The target is the N-terminal region of essential protein Yae1 from Candidatus Kentron sp. MB.

Target sequence: MGPVQQAREKGIQQGFQQGIEQGVQQGIQLGIQQGVQQGIQQGVQQGIQLGVEIKFGSKGLTLMPDIRRIQDIKVLNTIHNGLKFVNSPEELRGIYREYLNKSDEEN

Starting nanobody (VHH), numbered sequentially along the chain: QVQLVETGGGLVQPGGSLRLSCTASGFTYRPLIMTWYRQAPGKQRELVAVIYSSGSSANYTDSVRGRFTISRDNTKNMVYLQMNSLKPEDTAVYYCNVDGEGSWGQGTQVTVSS

The predicted pose of the binder on its target:
């Protein structure tokens, strides 16, 4: 239970960050040509899914049905960037739950 | 390019109050979501509060709920954090963020003396 386990835990956090960055980069590049908004949305959602699984395990994955309903990129980016700074699935839900509770159809 | 400027920090005694302000500029659109984060020395940055453009939707991390109030002025693209009943544990640099932008301001230091 020593340096190897600590290195593995650091590797998991680094993999989480790298996975999110790669998913966003691919979504942006592909989306520019073929459906920019859809590609970016999918890339950010894939990064969020990976991140909640790494950080919170199966409990984090229970958030994904609601997160997949979010199409607003500003909300998705806020979830994505906030994910590394929350300490529980409930804190992450606090970023987006009010958006889902109140449909904003004016914009 | 988005620019974020945090102000209003300072030194305060336990039980005291401060009001932080964040000015966000460089947007070509109205911001939807404004957030406050904080980072204590030697610790990871953490979420504090979230507010949506409607102004009625706010959420808080458990450690500040009931003591801090986030608000915004959509006409000026300003976000505020009213901090009451401050504790030494609230000592940190406070940062605002808008719409999940990847860049950060310099933050504003809040120090609660023990």
């Amino acid at each position: 239970m020593g340096p190897v386990q600590q290195a593995r835990e650091k590797g998991i956090q680094q993999g989480f960050q790298q996975g999110i960055e790669q998913g966003v980069q691919q979504g942006i590049q592909l989306g520019i040509q073929q459906g920019v908004q859809q590609g970016i949305q999918q890339g950010v959602q894939q990064g969020i899914q990976l991140g909640v699984e790494i950080k919170f395990g199966s409990k984090g994955l229970t958030l994904m049905p609601d997160i997949r309903r979010i199409q607003d990129i500003k909300v998705l980016n806020t979830i994505h960037n906030g994910l590394k700074f929350v300490n529980s699935p409930e804190e992450l839900r606090g970023i987006y739950r009010e958006y889902l509770n109140k449909s904003d159809e004016e914009n | 390019q988005v620019q974020l400027v945090e102000t209003g920090g300072g030194l305060v005694q336990p039980g005291g109050s401060l009001r932080l302000s964040c000015t966000a500029s460089g947007f070509t659109y109205r911001p939807l979501i404004m957030t406050w984060y904080r980072q204590a020395p030697g610790k990871q940055r953490e979420l504090v509060a979230v507010i949506y453009s409607s102004g009625s939707s706010a959420n808080y991390t458990d450690s500040v709920r009931g003591r801090f109030t986030i608000s915004r002025d959509n006409t000026k693209n300003m976000v505020y954090l009213q901090m009451n009943s401050l504790k030494p544990e609230d000592t940190a640099v406070y940062y605002c963020n808008v719409d999940g932008e990847g860049s950060w301001g310099q933050g504003t230091q809040v120090t609660v003396s023990s």

Every structure and outcome described here was computed, and none comes from a binding measurement.

## Candidate 1: Ile33 to Asn

When Ile33 to Asn was introduced into the binder, the predicted complex was much weaker. This CDR1 isoleucine had rested against target Val75 and Thr78, and without it no reliable binding pose emerged. Asparagine is similar in size but polar, so it was probably a poor partner for that small nonpolar patch. The starting design remained the parent, the best design so far and the basis for the next mutation.

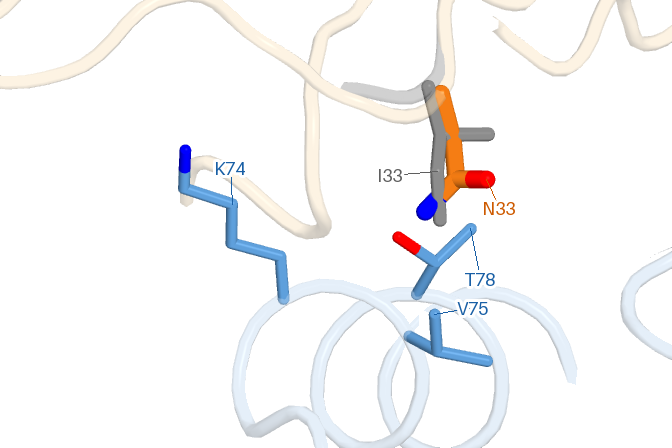
Ile33 to Asn laid onto the parent's pose near target Lys74, Val75 and Thr78, with the old side chain gray, the new one orange and target residues blue. Here and below, any dashes link polar atoms that lie close in one sampled model; only those that persist from model to model count as bonds in the text.

## Candidate 2: Ser56 to Trp and Glu101 to Leu

With Ser56 to Trp and Glu101 to Leu, predicted binding fell sharply. Ser56 in CDR2 had only grazed target Lys102, and Glu101 in CDR3 had only grazed target Asn81, yet the candidate could not be docked with confidence. Such faint contacts did not explain the loss, and neither hydrophobic replacement could be blamed individually. Both were discarded.

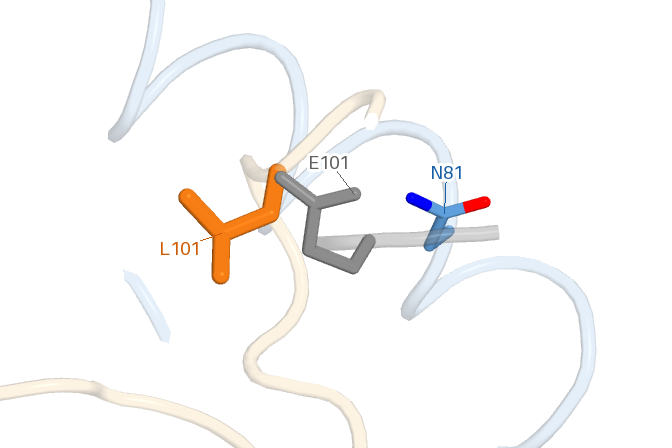
Glu101 to Leu beside target Asn81.

## Candidate 3: Ser57 to Asp

Ser57 to Asp improved predicted affinity. The CDR2 serine had lain against target Glu98. Aspartate kept that contact and added a salt bridge to target Lys102. This apparently outweighed both the like charge of nearby Glu98 and the loss of a hydrogen bond between framework Thr61 and target Glu91. The candidate became the parent.

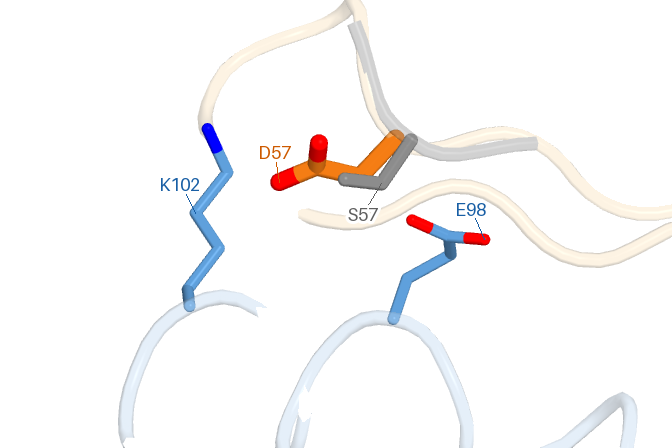
Ser57 to Asp with target Glu98 and Lys102.

## Candidate 4: Tyr52 to Phe and Gly100 to Leu

Against the parent, Tyr52 to Phe with Gly100 to Leu was predicted to give a far poorer binder. Tyr52 in CDR2 had hydrogen-bonded to the backbone of target Ile95 and leaned on target Tyr99. Gly100 in CDR3 had used its own backbone to hydrogen-bond to target Thr78 and Asn81. No dependable pose was found after the change. Either the missing hydroxyl or the added bulk could have been responsible, and the pair was dropped.

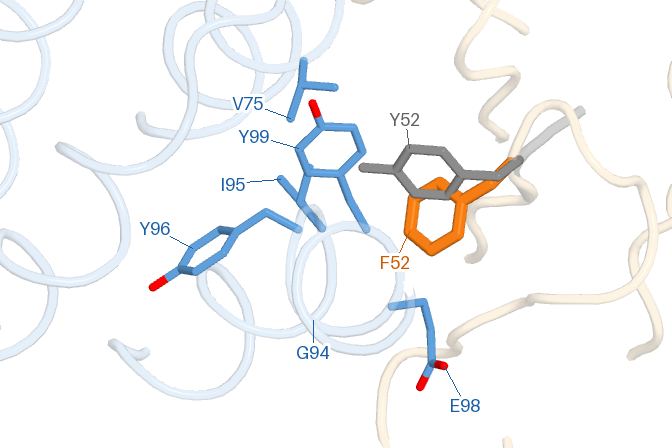
Tyr52 to Phe laid onto the parent's pose, with target residues including Ile95, Glu98 and Tyr99.

## Candidate 5: Gly100 to Ala

When Gly100 to Ala was introduced alone, the modelled complex was much weaker and had no well-defined pose. One methyl group was enough to do this. Hydrogen bonding to target Thr78 and Asn81 brought the binder's backbone close to the helix, probably leaving no room for a side chain. The loop may also have needed backbone angles that only glycine adopts easily. The parent kept Gly100.

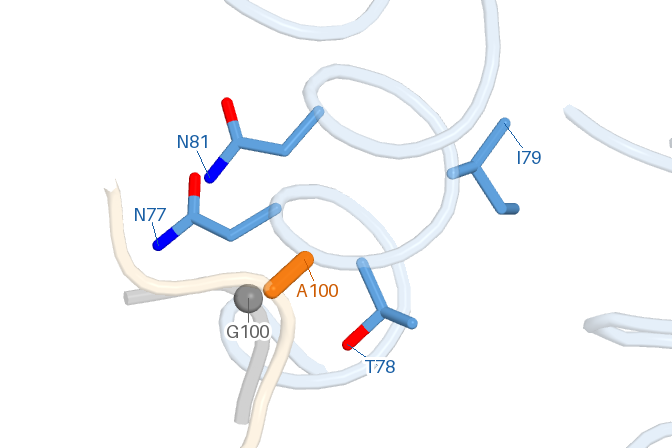
Gly100 to Ala laid onto the parent's pose near target Asn77, Thr78, Ile79 and Asn81.

## Candidate 6: Tyr29 to Ile and Ser56 to Glu

Making Tyr29 to Ile and Ser56 to Glu sent predicted binding steeply down, and no convincing complex was obtained. The CDR1 tyrosine had lain against target Lys74, while Ser56 had no consistent partner. A shorter, branched isoleucine may have covered the lysine less well, but the effect of the new glutamate could not be separated from this. Neither mutation was kept.

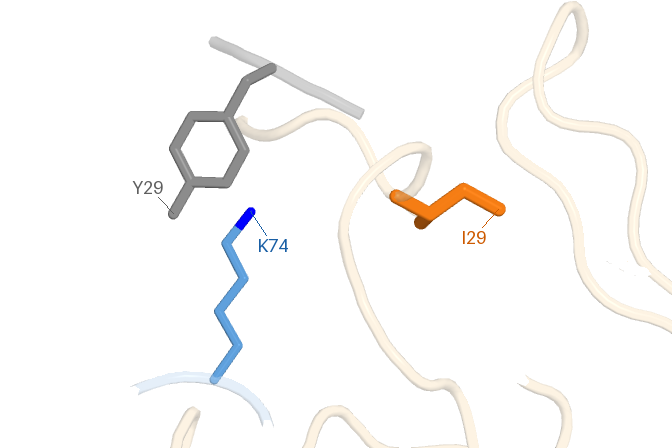
Tyr29 to Ile laid onto the parent's pose beside target Lys74.

## Candidate 7: Asp99 to Asn

Asp99 to Asn greatly weakened predicted affinity. This CDR3 aspartate had both touched target Lys74 and formed a salt bridge with it. Asparagine preserves the shape while removing the charge, so the lack of a reliable pose suggested that the charge pairing helped hold the binder in place. The parent was unchanged.

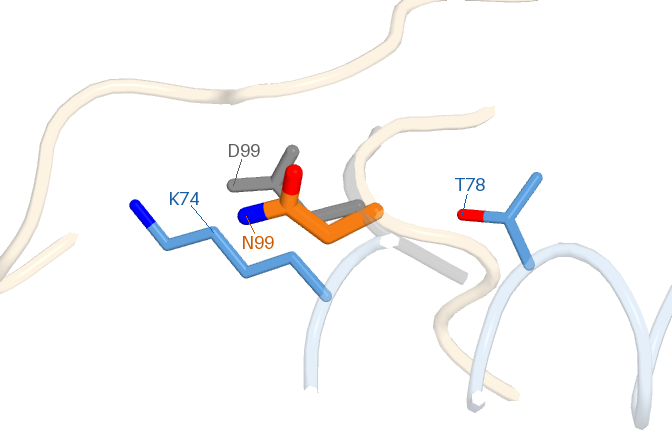
Asp99 to Asn laid onto the parent's pose near target Lys74 and Thr78.

## Candidate 8: Tyr29 to Glu

Compared with the parent, Tyr29 to Glu was predicted to make a better binder. Where the tyrosine had simply rested on target Lys74, glutamate formed a salt bridge. The lysine now had two acidic partners, binder Glu29 in CDR1 and Asp99 in CDR3. Matching its charge seemed to be worth more than covering it with a ring, and this candidate became the parent.

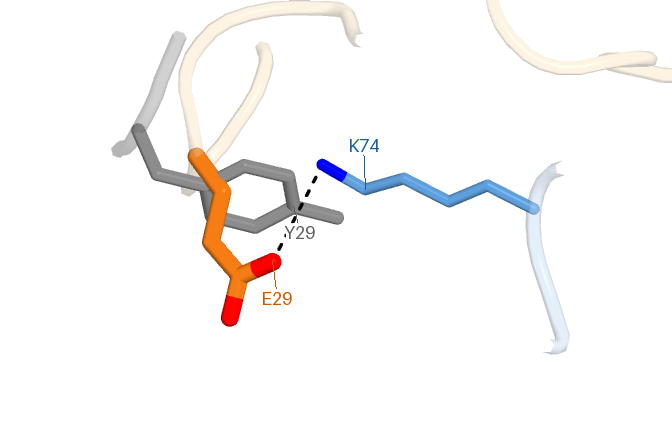
Tyr29 to Glu beside target Lys74.

## Candidate 9: Arg30 to Ser and Asp57 to Ile

When Arg30 to Ser and Asp57 to Ile were introduced, the predicted complex was much weaker. Position 30 in CDR1 kept its hydrogen bond to target Lys74, which ran through the binder's backbone. Ile57, however, lost the aspartate's salt bridge to target Lys102 and scarcely reached target Glu98. In CDR3, the backbone hydrogen bond to target Asn81 shifted from Gly100 to Glu101, and framework Thr61 came off target Glu91.

The lost salt bridge was a plausible contributor, although removing the arginine could also have mattered. Both mutations were set aside.

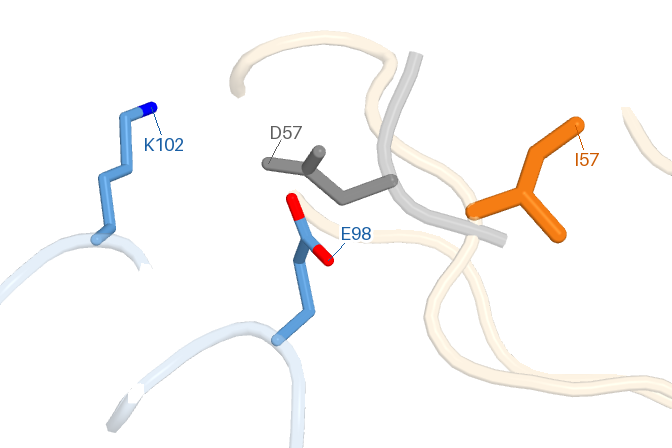
Asp57 to Ile with target Glu98 and Lys102.

## Candidate 10: Asp99 to Asn with Glu29 present

Making Asp99 to Asn in the current parent lowered predicted binding. Asn99 still touched target Lys74 but formed no salt bridge. Binder Glu29 settled against the lysine, and binder Asn59 and Thr61 gained hydrogen bonds to the backbone of target Gly94 and to target Glu91, respectively.

The penalty was milder than in candidate 7, probably because Glu29 still gave the lysine an acidic partner. The same mutation can cost different amounts in different backgrounds. Asp99 was retained.

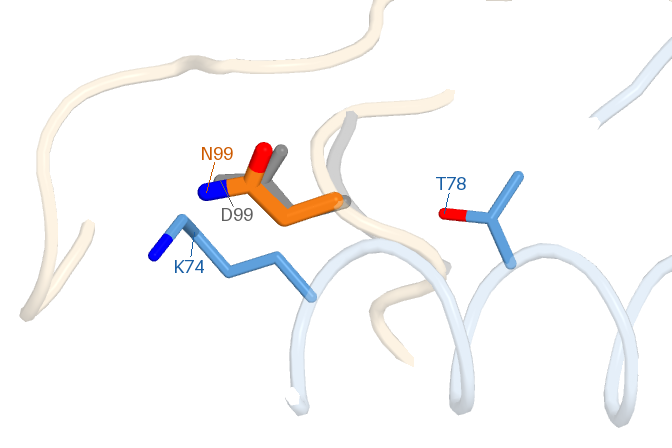
Asp99 to Asn near target Lys74 and Thr78.

## Candidate 11: Tyr52 to Phe

Tyr52 to Phe, on its own, severely weakened predicted affinity and left the pose uncertain. Phenylalanine retains the ring that had rested on target Tyr99 but lacks the hydroxyl that had bonded to the backbone of target Ile95. That hydrogen bond therefore looked like an anchor, and the parent kept its tyrosine. Each mutation from candidate 4 had now been damaging by itself.

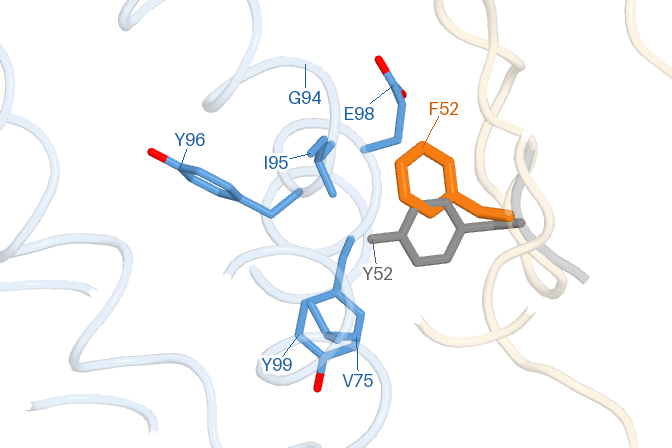
Tyr52 to Phe laid onto the parent's pose near target Gly94, Ile95, Tyr96 and Tyr99.

## Candidate 12: Asp99 to Gln

Against the parent, Asp99 to Gln was predicted to leave a far poorer binder, with no trustworthy pose. Like asparagine, glutamine cannot form the salt bridge to target Lys74, but it is also one methylene longer. Since asparagine had done less harm in this same parent, the site appeared sensitive to length as well as charge. The mutation was discarded.

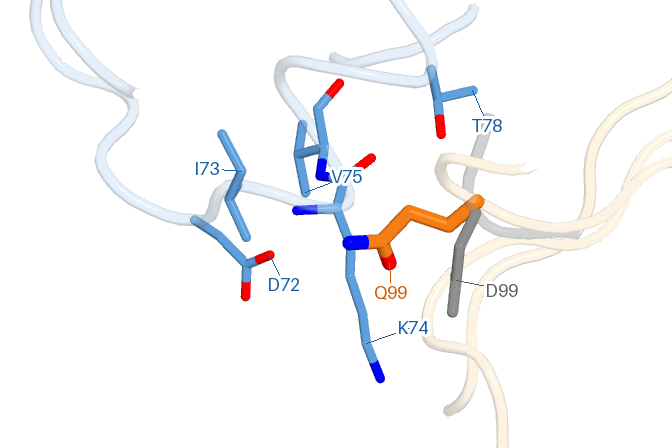
Asp99 to Gln laid onto the parent's pose, with target residues including Asp72, Lys74 and Thr78.

## Candidate 13: Leu32 to Phe

When Leu32 to Phe was introduced, the modelled complex was weaker. The CDR1 leucine had contacted only target Lys74, whereas the ring also reached target Asp72, Val75 and Tyr99. Binder Thr61 exchanged its packing against target Glu91 for a hydrogen bond. These contacts did not account for the decline, though the ring may have crowded the site or shielded Asp72 from water. Touching more of the target was no guarantee of improvement, and Leu32 stayed.

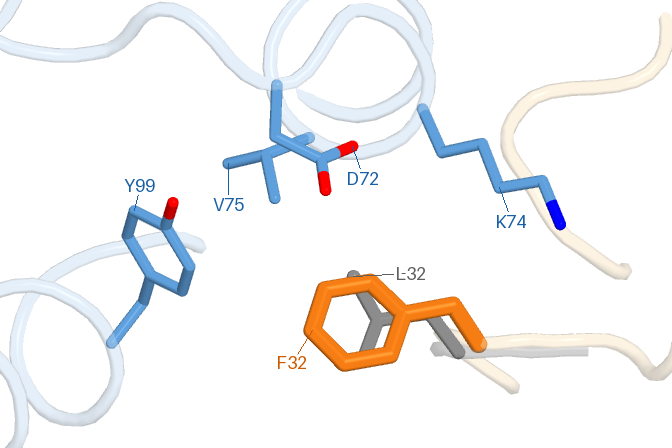
Leu32 to Phe among target Asp72, Lys74, Val75 and Tyr99.

## Candidate 14: Ser54 to Gly and Asp57 to Asn

With Ser54 to Gly and Asp57 to Asn, predicted binding went down. Both CDR2 residues had engaged target Lys102, the serine by a hydrogen bond and the aspartate by a salt bridge. Gly54 made no lasting contact, and Asn57 only rested against target Glu98, which binder Tyr52 now touched too. Relieving the repulsion from Glu98 apparently did not make up for releasing Lys102, although the two mutations' shares were unknown. The parent stood.

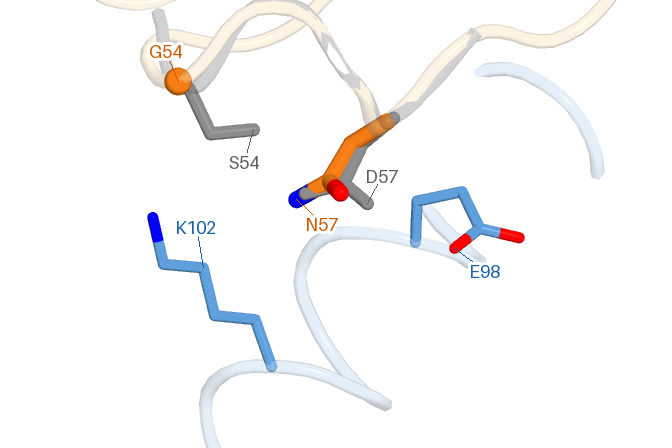
Ser54 to Gly and Asp57 to Asn with target Glu98 and Lys102.

## Candidate 15: Asp99 to Ser and Gly100 to Arg

Asp99 to Ser together with Gly100 to Arg greatly reduced predicted affinity, and the binder could not be placed reliably. Serine removed the charge that had paired with target Lys74. Arginine put a long, positive side chain where the backbone had bonded to target Thr78 and Asn81. Earlier results at both positions suggested that either change could have hurt, and neither was carried forward.

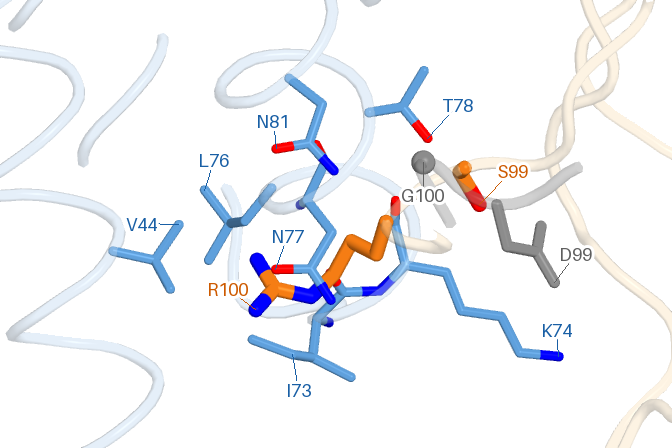
Asp99 to Ser and Gly100 to Arg laid onto the parent's pose, with target residues including Lys74, Thr78 and Asn81.

## Candidate 16: Ser54 to Tyr and Asn59 to Asp

Relative to the parent, Ser54 to Tyr with Asn59 to Asp was predicted to give a better binder. Tyr54 lay against target Lys102 in place of the serine's hydrogen bond. Asp59, also in CDR2, kept the asparagine's contact with target Gly94 and added a salt bridge to target Arg97. Binder Tyr52 gained contact with target Glu98, and Thr61 hydrogen-bonded to target Glu91.

The gain came even though binder Asp57 lost its salt bridge to Lys102 and its packing against Glu98. The ring and the new charge pair may both have helped, but neither was tested alone. This candidate became the parent.

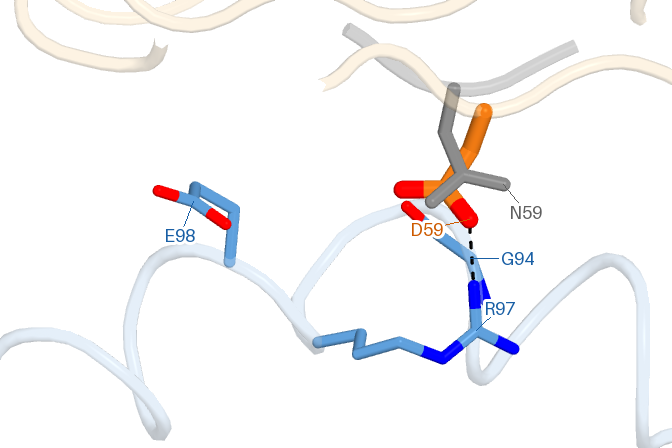
Asn59 to Asp with target Gly94, Arg97 and Glu98.

## Candidate 17: Tyr54 to Lys

When Tyr54 to Lys was introduced, the predicted complex was weaker. The new lysine only brushed target Lys102, where the ring had rested against it. Binder Val50 also lost contact with target Ile95, Thr61 lost its hydrogen bond to target Glu91, and Asp59 came close to the like charge of target Glu98. A positive side chain was probably a poor neighbor for Lys102, and Tyr54 was kept.

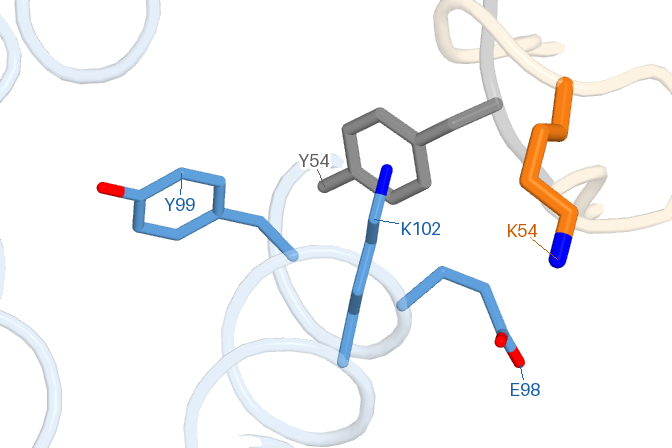
Tyr54 to Lys near target Glu98, Tyr99 and Lys102.

## Candidate 18: Asp59 to Tyr and Asp99 to Tyr

Making Asp59 to Tyr and Asp99 to Tyr drove predicted binding far down, and no credible pose remained. Asp59 had paired with target Arg97 and Asp99 with target Lys74, so both salt bridges were given up for bulky, neutral rings. Given the earlier results, the change at position 99 might have sufficed, but the two effects were not separated. The parent was retained.

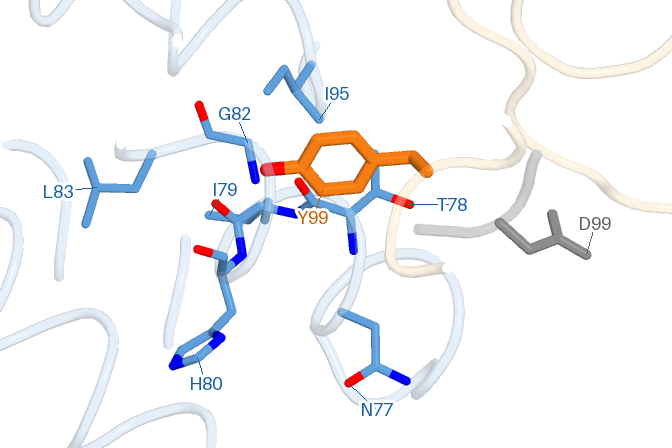
Asp99 to Tyr laid onto the parent's pose, with target residues including Asn77, Thr78 and Ile95.

## What the predictions favored

The best design was candidate 16, which carried Tyr29 to Glu, Ser54 to Tyr, Ser57 to Asp and Asn59 to Asp. It was predicted to bind far better than the starting nanobody, with a confidently modelled interface.

Final sequence: QVQLVETGGGLVQPGGSLRLSCTASGFTERPLIMTWYRQAPGKQRELVAVIYSYGSDADYTDSVRGRFTISRDNTKNMVYLQMNSLKPEDTAVYYCNVDGEGSWGQGTQVTVSS

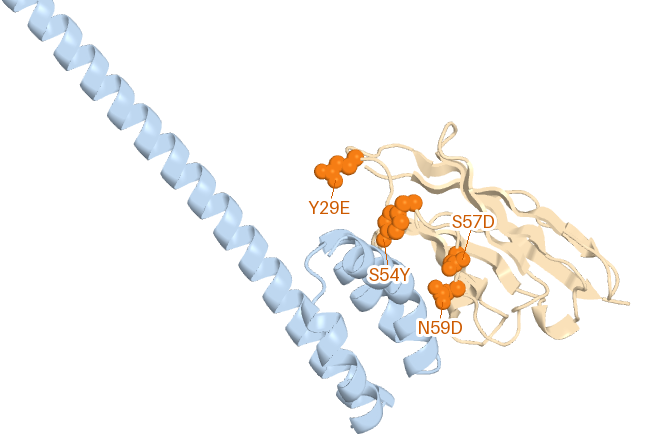
The whole final complex, with the target pale blue, the binder pale orange and the side chains that differ from the start as orange spheres.

The predictions favored acidic side chains facing the target's basic residues. Target Lys74 was best served by binder Glu29 and Asp99 together, with Leu32 and the backbone of Arg30 alongside. At the other end of the site, binder Asp59 paired with target Arg97 and Tyr54 rested on target Lys102, a combination that improved the design as a pair. Asp57 helped when introduced, but its salt bridge was absent from the final model, so its remaining value was uncertain.

Close fit seemed to matter elsewhere. The models favored nonpolar Ile33 against target Thr78, the hydroxyl of Tyr52 for the backbone of target Ile95, and glycine at binder position 100 for the approach to target Thr78 and Asn81.

The framework supplied a further surface that no mutation tested. Binder Tyr37, Arg45 and Trp104 surrounded target Phe85, while Leu47 bonded to it backbone to backbone and touched target Val86 and Ile95. Binder Glu46 and Thr61 hydrogen-bonded to target Asn87 and Glu91, respectively.

The changes to avoid, on these predictions, were neutralizing or lengthening binder Asp99, adding a side chain at Gly100, removing the hydroxyl of Tyr52, making Ile33 polar, enlarging Leu32 to a ring, and placing a positive charge at position 54 beside target Lys102.